Reshaping a nanobody against a DUF5625 protein

An aspartate sits partway along a strand of our target, a DUF5625 domain-containing protein from Pseudomonadota, placing a negative charge among small hydrophobic side chains and threonines. Our binder, a 113-residue nanobody, is modelled against this surface. Every structure and outcome here is a computed prediction rather than an experimental result.

The target sequence: MASAVVLLGVAWQLACSDSSQVPEVLASASLPMARAGASARIDFTVTQAHLATRRRLMVALDFPQTQDGKLEDSLLQQDVPVALDVVLVQNGQLIAIPIQDYRALLEPSRGRANSDVVNLHLYGHDGSTSSGVLAGFYPPQAGHYTATVRTIQDQPRFAGIRTTVKIVPFYNTGE

The starting nanobody: DVQLVESGGGLVQPGGSLRLSCAASESIANIHSLAWYRQGPGEQRELVAVIFSSGFTAYADSVKGRFTISRDNAKNMVYLLMSNLRPEDTAVYYCNRINSDPWGQGTQVTVSS

This is the structural model for those sequences.
């Protein structure tokens, strides 16, 4: 029992980097962002293990970090609207999942979005990948979910840029 | 705020068919999700079908294979084609966007011999 404390410390660091019980990406799909009318359907499973973490899930949008950073800077200044909905099928029931736009993700007391249109916000980057966020939600149950995403405005600044929608856990890591 | 008005309900025998209509007061072309809900006697309102602007659909298991949701953006209409109706389908049916609070009056469907 005493050795478990030391091993737990080391194992905790390795386990956090590995995330073996709760995968970082539940599902992903390509979504071209340059033209209005593109769509993606993302089917994913929320397990009891995910639910036990009590974390929200987020609908993220990743693209290769740009050389000049101009696309990333523009996301801080200009809206990029996207239509988004999430539904759950559980025990044969179809359930609509309330979504949270970026402001509600940061301030949960604001509740859910009043609309199925949200704006893309830059969330972070790591030197090779820029990560945006579209929305988040609380998964109420384990089960099979579908997110649907549709572009509603031409965004030529995304031309030639490969963009991937992902379902991932949301981590509120400060400012 | 778009107003959605349901119609087409009625009395039908088991095994019968019925098509519900939902007329929008404004263009639905920019509305991503449109859905049919129902509320049976003494029950909570339940989502039975959804159609997204992409054309993707989803259904509750209780109606899958028997009900078809469709939308006509040019006519600002949403439809629910119901076939092989059962007494358990008896309910008031509502059309709405998912996660939207304003509800119409609905349209009553009664399946009885």
């Amino acid at each position: 029992m005493a050795s478990a404390v030391v091993l737990l410390g080391v194992a905790w660091q390795l386990a956090c980097s590995d995330s073996s019980q709760v995968p970082e990406v539940l599902a992903s799909a390509s979504l071209p962002m340059a033209r209005a009318g593109a769509s993606a359907r993302i089917d994913f499973t929320v397990t009891q293990a995910h639910l036990a973490t009590r974390r929200r899930l987020m609908v993220a949008l990743d693209f290769p970090q740009t050389q000049d950073g101009k696309l990333e800077d523009s996301l801080l200044q200009q809206d990029v609207p996207v239509a988004l909905d999430v539904v759950l099928v559980q025990n044969g029931q179809l359930i609509a999942i309330p979504i949270q736009d970026y402001r509600a993700l940061l301030e949960p007391s604001r509740g859910r979005a009043n609309s199925d249109v949200v704006n893309l916000h830059l969330y972070g980057h790591d030197g090779s990948t820029s990560s945006g966020v579209l929305a988040g939600f609380y998964p109420p149950q384990a089960g099979h979910y579908t997110a649907t995403v549709r572009t509603i405005q031409d965004q030529p600044r995304f031309a030639g840029i490969r963009t991937t929608v992902k379902i991932v856990p949301f981590y509120n890591t400060g400012e | 705020d778009v107003q959605l008005v349901e119609s087409g309900g009625g009395l039908v025998q088991p095994g019968g068919s019925l098509r519900l209509s939902c007329a929008a007061s404004e263009s639905i072309a920019n509305i991503h999700s449109l859905a049919w809900y129902r509320q049976g006697p003494g029950e909570q309102r339940e989502l039975v079908a959804v159609i997204f602007s992409s054309g993707f659909t989803a259904y509750a298991d209780s109606v899958k294979g028997r009900f078809t949701i469709s939308r006509d953006n040019a006519k600002n209409m949403v439809y629910l084609l119901m076939s092989n109706l059962r007494p358990e389908d008896t309910a008031v049916y509502y059309c709405n966007r998912i996660n939207s609070d304003p509800w119409g009056q609905g349209t009553q469907v009664t399946v009885s011999s």

Numbering runs sequentially along each chain, not by an antibody scheme, and mutations are always in the binder. The aspartate is target D85, initially met by binder H32 and S33 in CDR1, F52 in CDR2 and I98 in CDR3. Each variant is compared with the parent sequence, the best design so far.

Should we expect V50I and F56R to boost binding? In CDR2, V50 grazes target V87 and L94, while F56 rests against target R41 and T148. No, expect a steep decline. The variant cannot be placed reliably on the target. An arginine facing target R41 may be repelled, though V50I could also contribute.

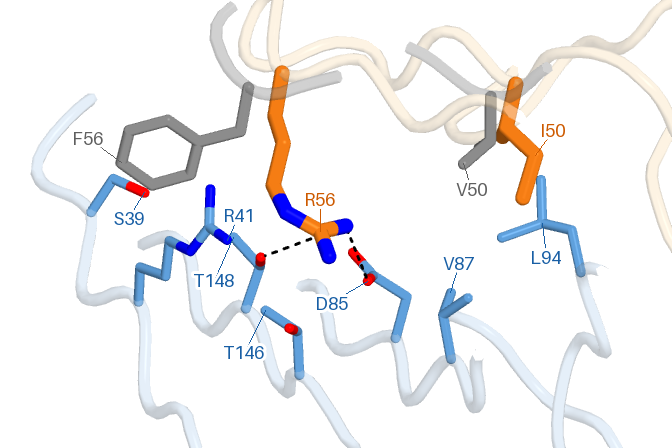
F56R and V50I near target R41, V87, L94 and T148, with old side chains gray, new ones orange and target residues blue. In every panel, a dashed line is a polar contact in that particular model; only those that persist from model to model count as bonds in the text.

True or false: the F52L and N99T variant is predicted to bind less tightly. Binder F52 lies against target D85 and T148, and N99 in CDR3 hydrogen-bonds to the backbone of target I97. True, far less tightly, and no dependable binding arrangement emerges. Shrinking both side chains may remove support from two loops at once.

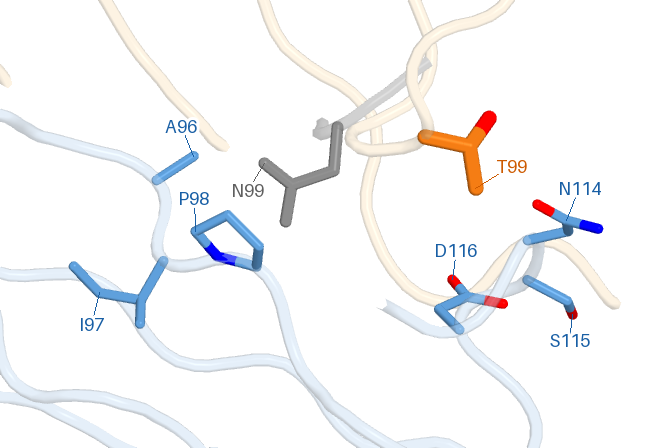
N99T, laid onto the parent's pose, near target A96, I97, P98 and N114.

Before we order T57Q with I98F, does the pair hurt binding? T57 in CDR2 only brushes target R41, while I98 sits against target D85 and A96. Yes, predicted binding suffers badly. There is no trustworthy complex to inspect, but a rigid ring may be too bulky at position 98.

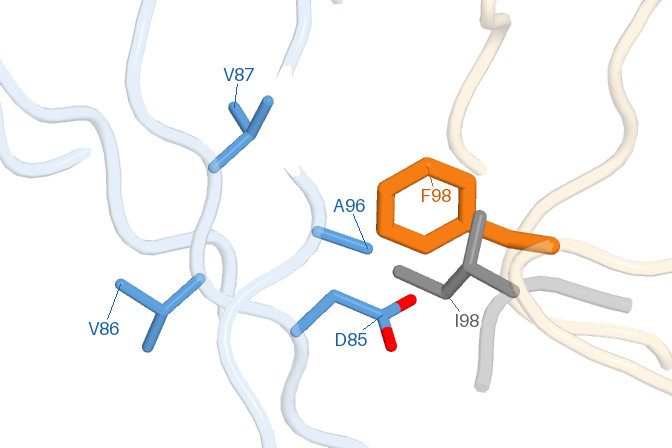
I98F beside target D85, V86, V87 and A96.

Does binding survive A58L and S100R intact? A58 in CDR2 touches target L94, and S100 in CDR3 has no lasting partner. Yes, and it is predicted to improve. L58 reaches both target V87 and L94, while R100 forms a salt bridge with target D116 and a hydrogen bond to the backbone of target N114. Fuller hydrophobic contact and charge pairing could each help, despite binder S33 losing its bond to target D116. Both mutations enter the parent sequence.

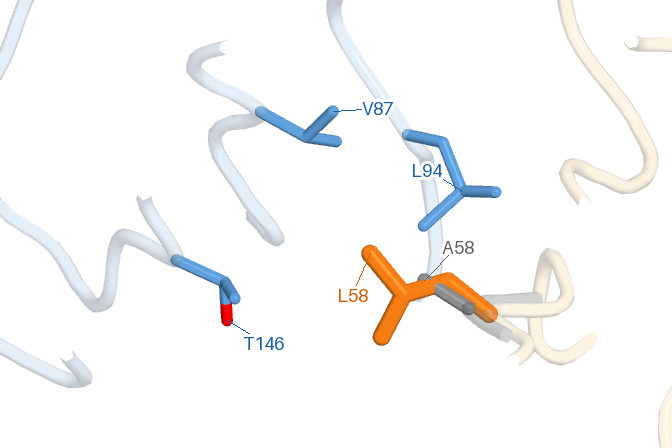
A58L with target V87, L94 and T146.

Is the L58F and Y59H variant a stronger or weaker binder? L58 covers target V87 and L94, and its neighbour Y59 skims L94. Much weaker, by prediction, with no convincing placement. Phenylalanine keeps the hydrophobic character, so its shape may be the trouble, unless the histidine is responsible.

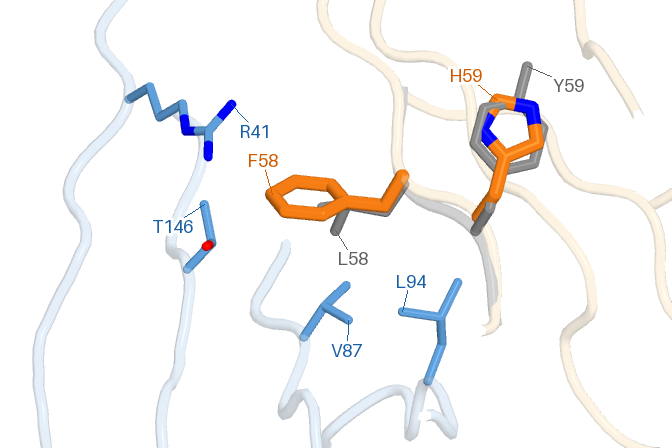
L58F and Y59H near target R41, V87, L94 and T146.

If we swap in I98L and R100A, does the binder hold on any differently? I98 contacts target D85 and A96, and R100 bonds to target N114 and D116. Yes, it is predicted to hold on better, and both mutations are kept. L98 retains the same partners, while A100 gives up the salt bridge and hardly reaches target N114. Binder S33 gains hydrogen bonds to target D116, though H32 and S53 lose some contact. Perhaps leucine fits more comfortably, or removing the arginine frees that aspartate for CDR1.

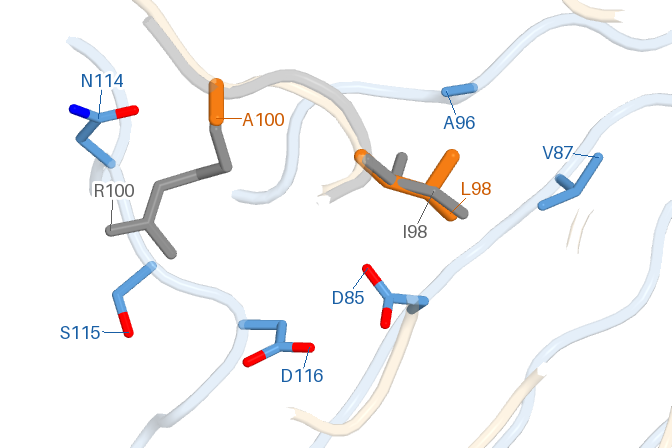
I98L and R100A among target D85, A96, N114 and D116.

Should we expect a boost from L58W and Y59D? L58 still leans on target V87 and L94, with Y59 at the edge of L94. No, expect a large drop. The model finds no reliable fit. Tryptophan may crowd the patch, and aspartate brings a charge close to a greasy surface.

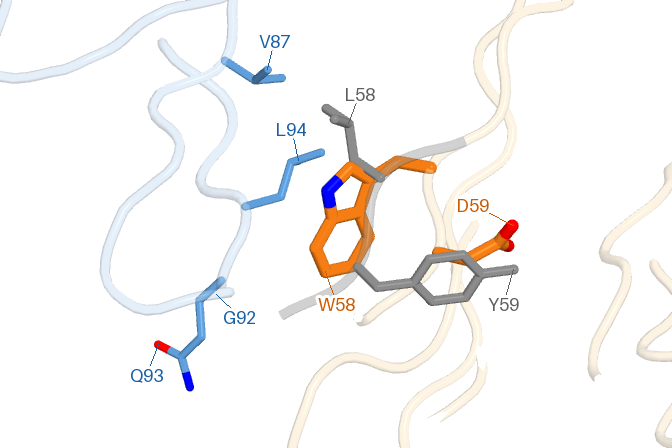
L58W and Y59D beside target V87, G92, Q93 and L94.

True or false: S33L with L98D loosens predicted binding. S33 hydrogen-bonds to target D85 and D116, and L98 rests on target D85 and A96. True, and by a wide margin, leaving the binder's position uncertain. Either mutation could explain it: leucine lacks serine's hydrogen-bonding hydroxyl, and the new aspartate would face the like charge of target D85.

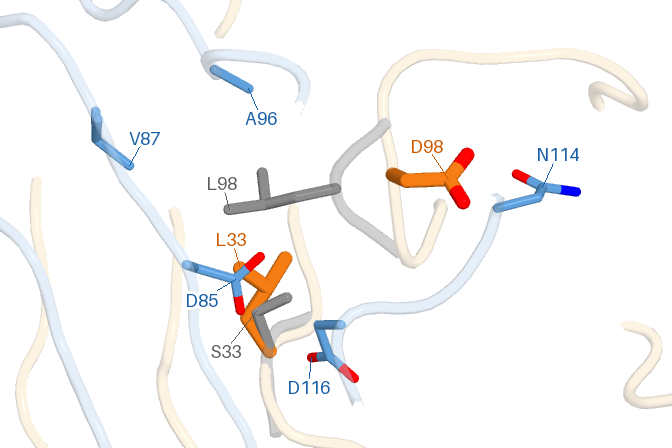
L98D and S33L, superimposed on the parent's pose, near target D85, A96 and D116.

Before L58F and D101G go on the order sheet, do they hurt binding? L58 spans target V87 and L94, while D101 in CDR3 just reaches target N114. Yes, modelled binding suffers greatly. F58 keeps target L94 but trades V87 for R41 and T146. G101 makes no stable contact, and binder N99 lets go of target A96 and I97. The ring may sit poorly on the hydrophobic patch, and glycine may loosen CDR3.

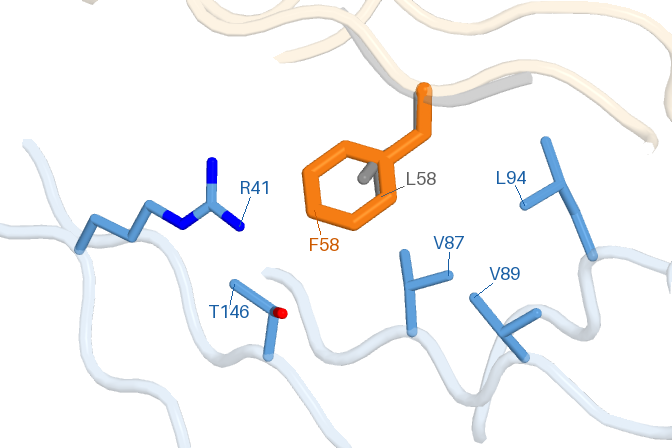
L58F among target R41, V87, L94 and T146.

Does binding come through F56Q and L58R intact? F56 lies across target R41, T146 and T148, and L58 across target V87 and L94. No, it is predicted to weaken sharply, and no credible complex results. A likely reason is that two hydrophobic contacts in CDR2 turn polar together.

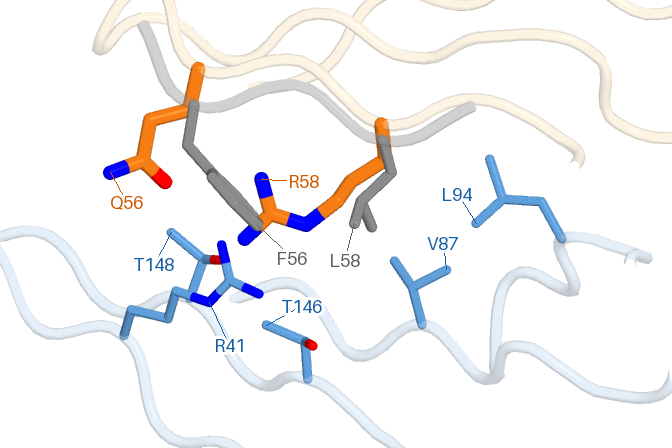
L58R and F56Q near target R41, V87, L94 and T148.

Do H32R and N99Y make a stronger or weaker binder? H32 sits against target A83, L84 and D85 and hydrogen-bonds to T148. Binder N99 touches target A96 and bonds to I97 and R112. Weaker, the prediction says. Y99 spreads over target D85, A96, I97, P98, N114 and S115, bonding to the backbone of V86 and I97. But R32 exchanges its old partners for target D116, and binder S33 loses its bonds there. The disruption in CDR1 may outweigh the broader CDR3 contact.

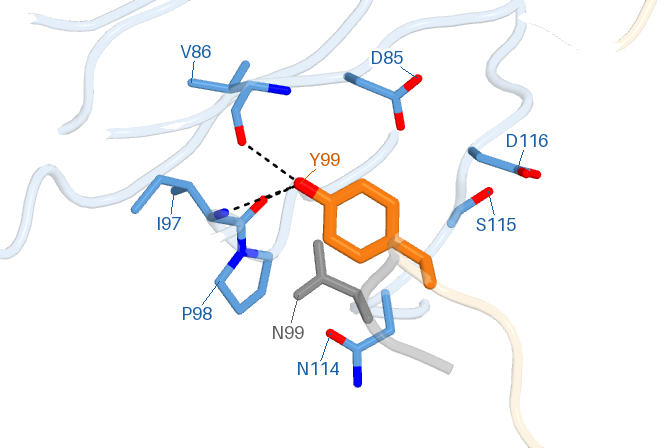
N99Y with target D85, V86, I97, P98 and N114.

If we swap in S54M and A100R, does the grip change? S54 in CDR2 lightly touches target S39 and R150, as A100 does target N114. Yes, the computed grip improves, and both mutations join the parent sequence. M54 settles against target S39 and T148. R100 now forms its salt bridge with target D85, lies along N114, S115 and D116, and bonds to the S115 backbone. Binder H32 and F52 lose their packing on target D85. Since an earlier improvement removed this arginine, the gain may reflect its new partner, methionine's longer reach, or both.

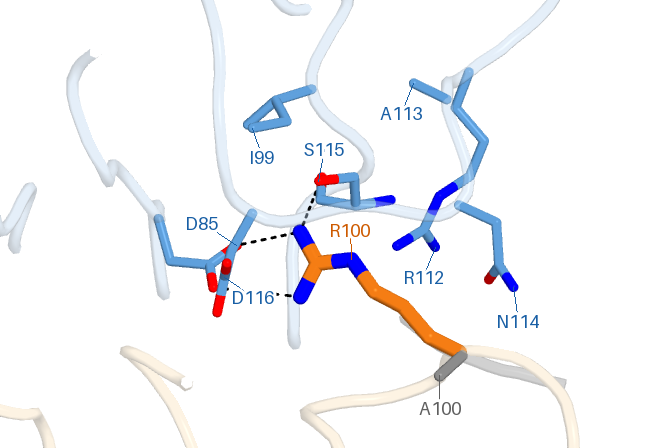
A100R with target D85, N114, S115 and D116.

Should we expect L58F and L98F to strengthen binding? The first leucine meets target V87 and L94, the second target D85 and A96. No, expect a severe decline, with no settled docking arrangement. This echoes the earlier phenylalanines at both positions and suggests that at least one site poorly accommodates a ring.

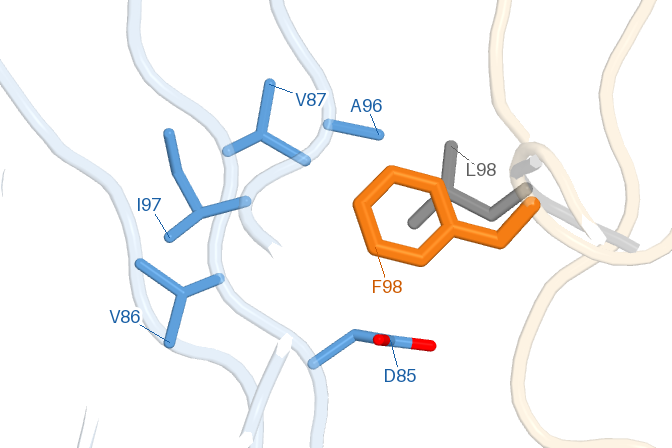
L98F, overlaid on the parent's pose, near target D85, V87 and A96.

True or false: the F52M and N99Y variant has lower predicted affinity. F52 now rests on target T148, and N99 makes a backbone hydrogen bond with target R112. True, much lower. M52 keeps target T148, and Y99 again makes broad contact, including bonds to the backbone of target V86 and I97. Yet binder H32 and S33 both lose interactions with target D116. Tyrosine may displace CDR1, although losing the F52 ring could also matter.

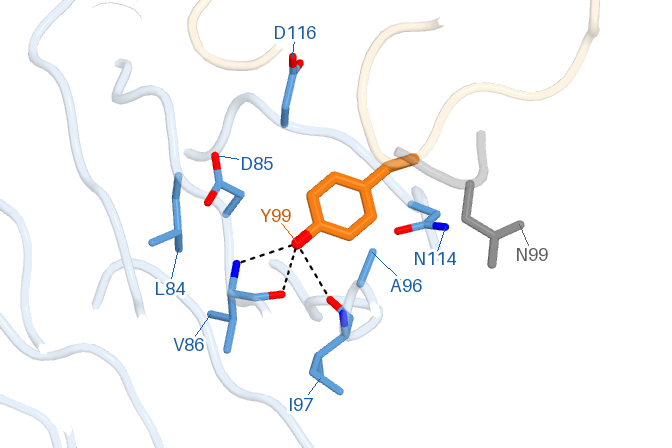
N99Y beside target D85, V86, A96, I97 and D116.

Before we order F56Y and Y59F, do they harm binding? F56 covers target R41, T146 and T148, and Y59 grazes target L94. No, they are predicted to be essentially neutral, and the parent sequence stays. Y56 keeps only target R41, F59 still grazes target L94, and binder H32 and F52 pick up contacts. Preserving both aromatic rings may be why so little changes.

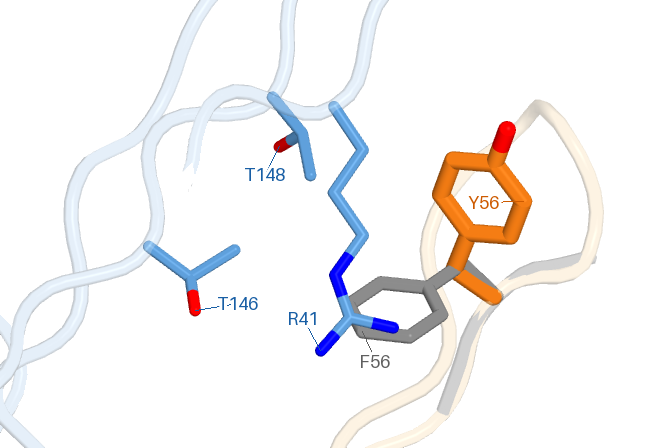
F56Y with target R41, T146 and T148.

The best design is the S54M and A100R variant, which differs from the start by S54M, A58L, I98L and S100R. It is predicted to bind far better than the starting nanobody, and its interface is modelled with confidence.

Its sequence: DVQLVESGGGLVQPGGSLRLSCAASESIANIHSLAWYRQGPGEQRELVAVIFSMGFTLYADSVKGRFTISRDNAKNMVYLLMSNLRPEDTAVYYCNRLNRDPWGQGTQVTVSS

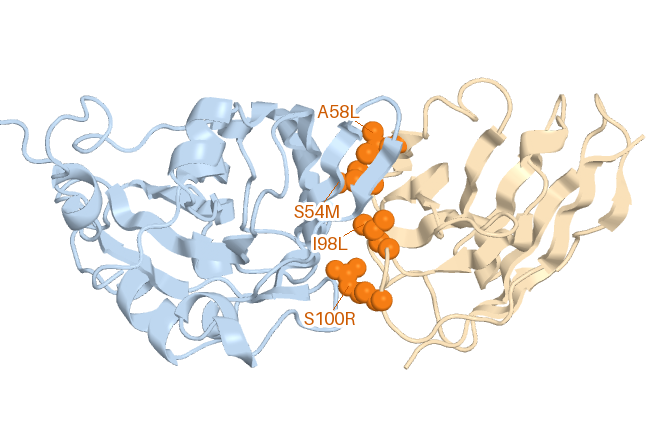
The final complex, with the target pale blue, the binder pale orange and side chains that differ from the start as orange spheres.

What does this target want? Mutations came in pairs, so individual preferences are inferences. The predictions favor leucine at binder position 58, over target V87 and L94, and at 98, against target D85 and A96. They favor keeping aromatic rings at 52 and 56 near target T148 and R41, and pairing M54, beside target S39, with an R100 that reaches target D85. Binder H32, S33 and N99 supply hydrogen bonds worth preserving, while framework L47 and D61, never varied, meet target L94 and G92.

The predictions disfavor variants with rings at 58 or 98, arginine at 56 or 58, an acid facing target D85, or tyrosine at 99. They favor adding contact where it leaves CDR1 in touch with target D85 and D116.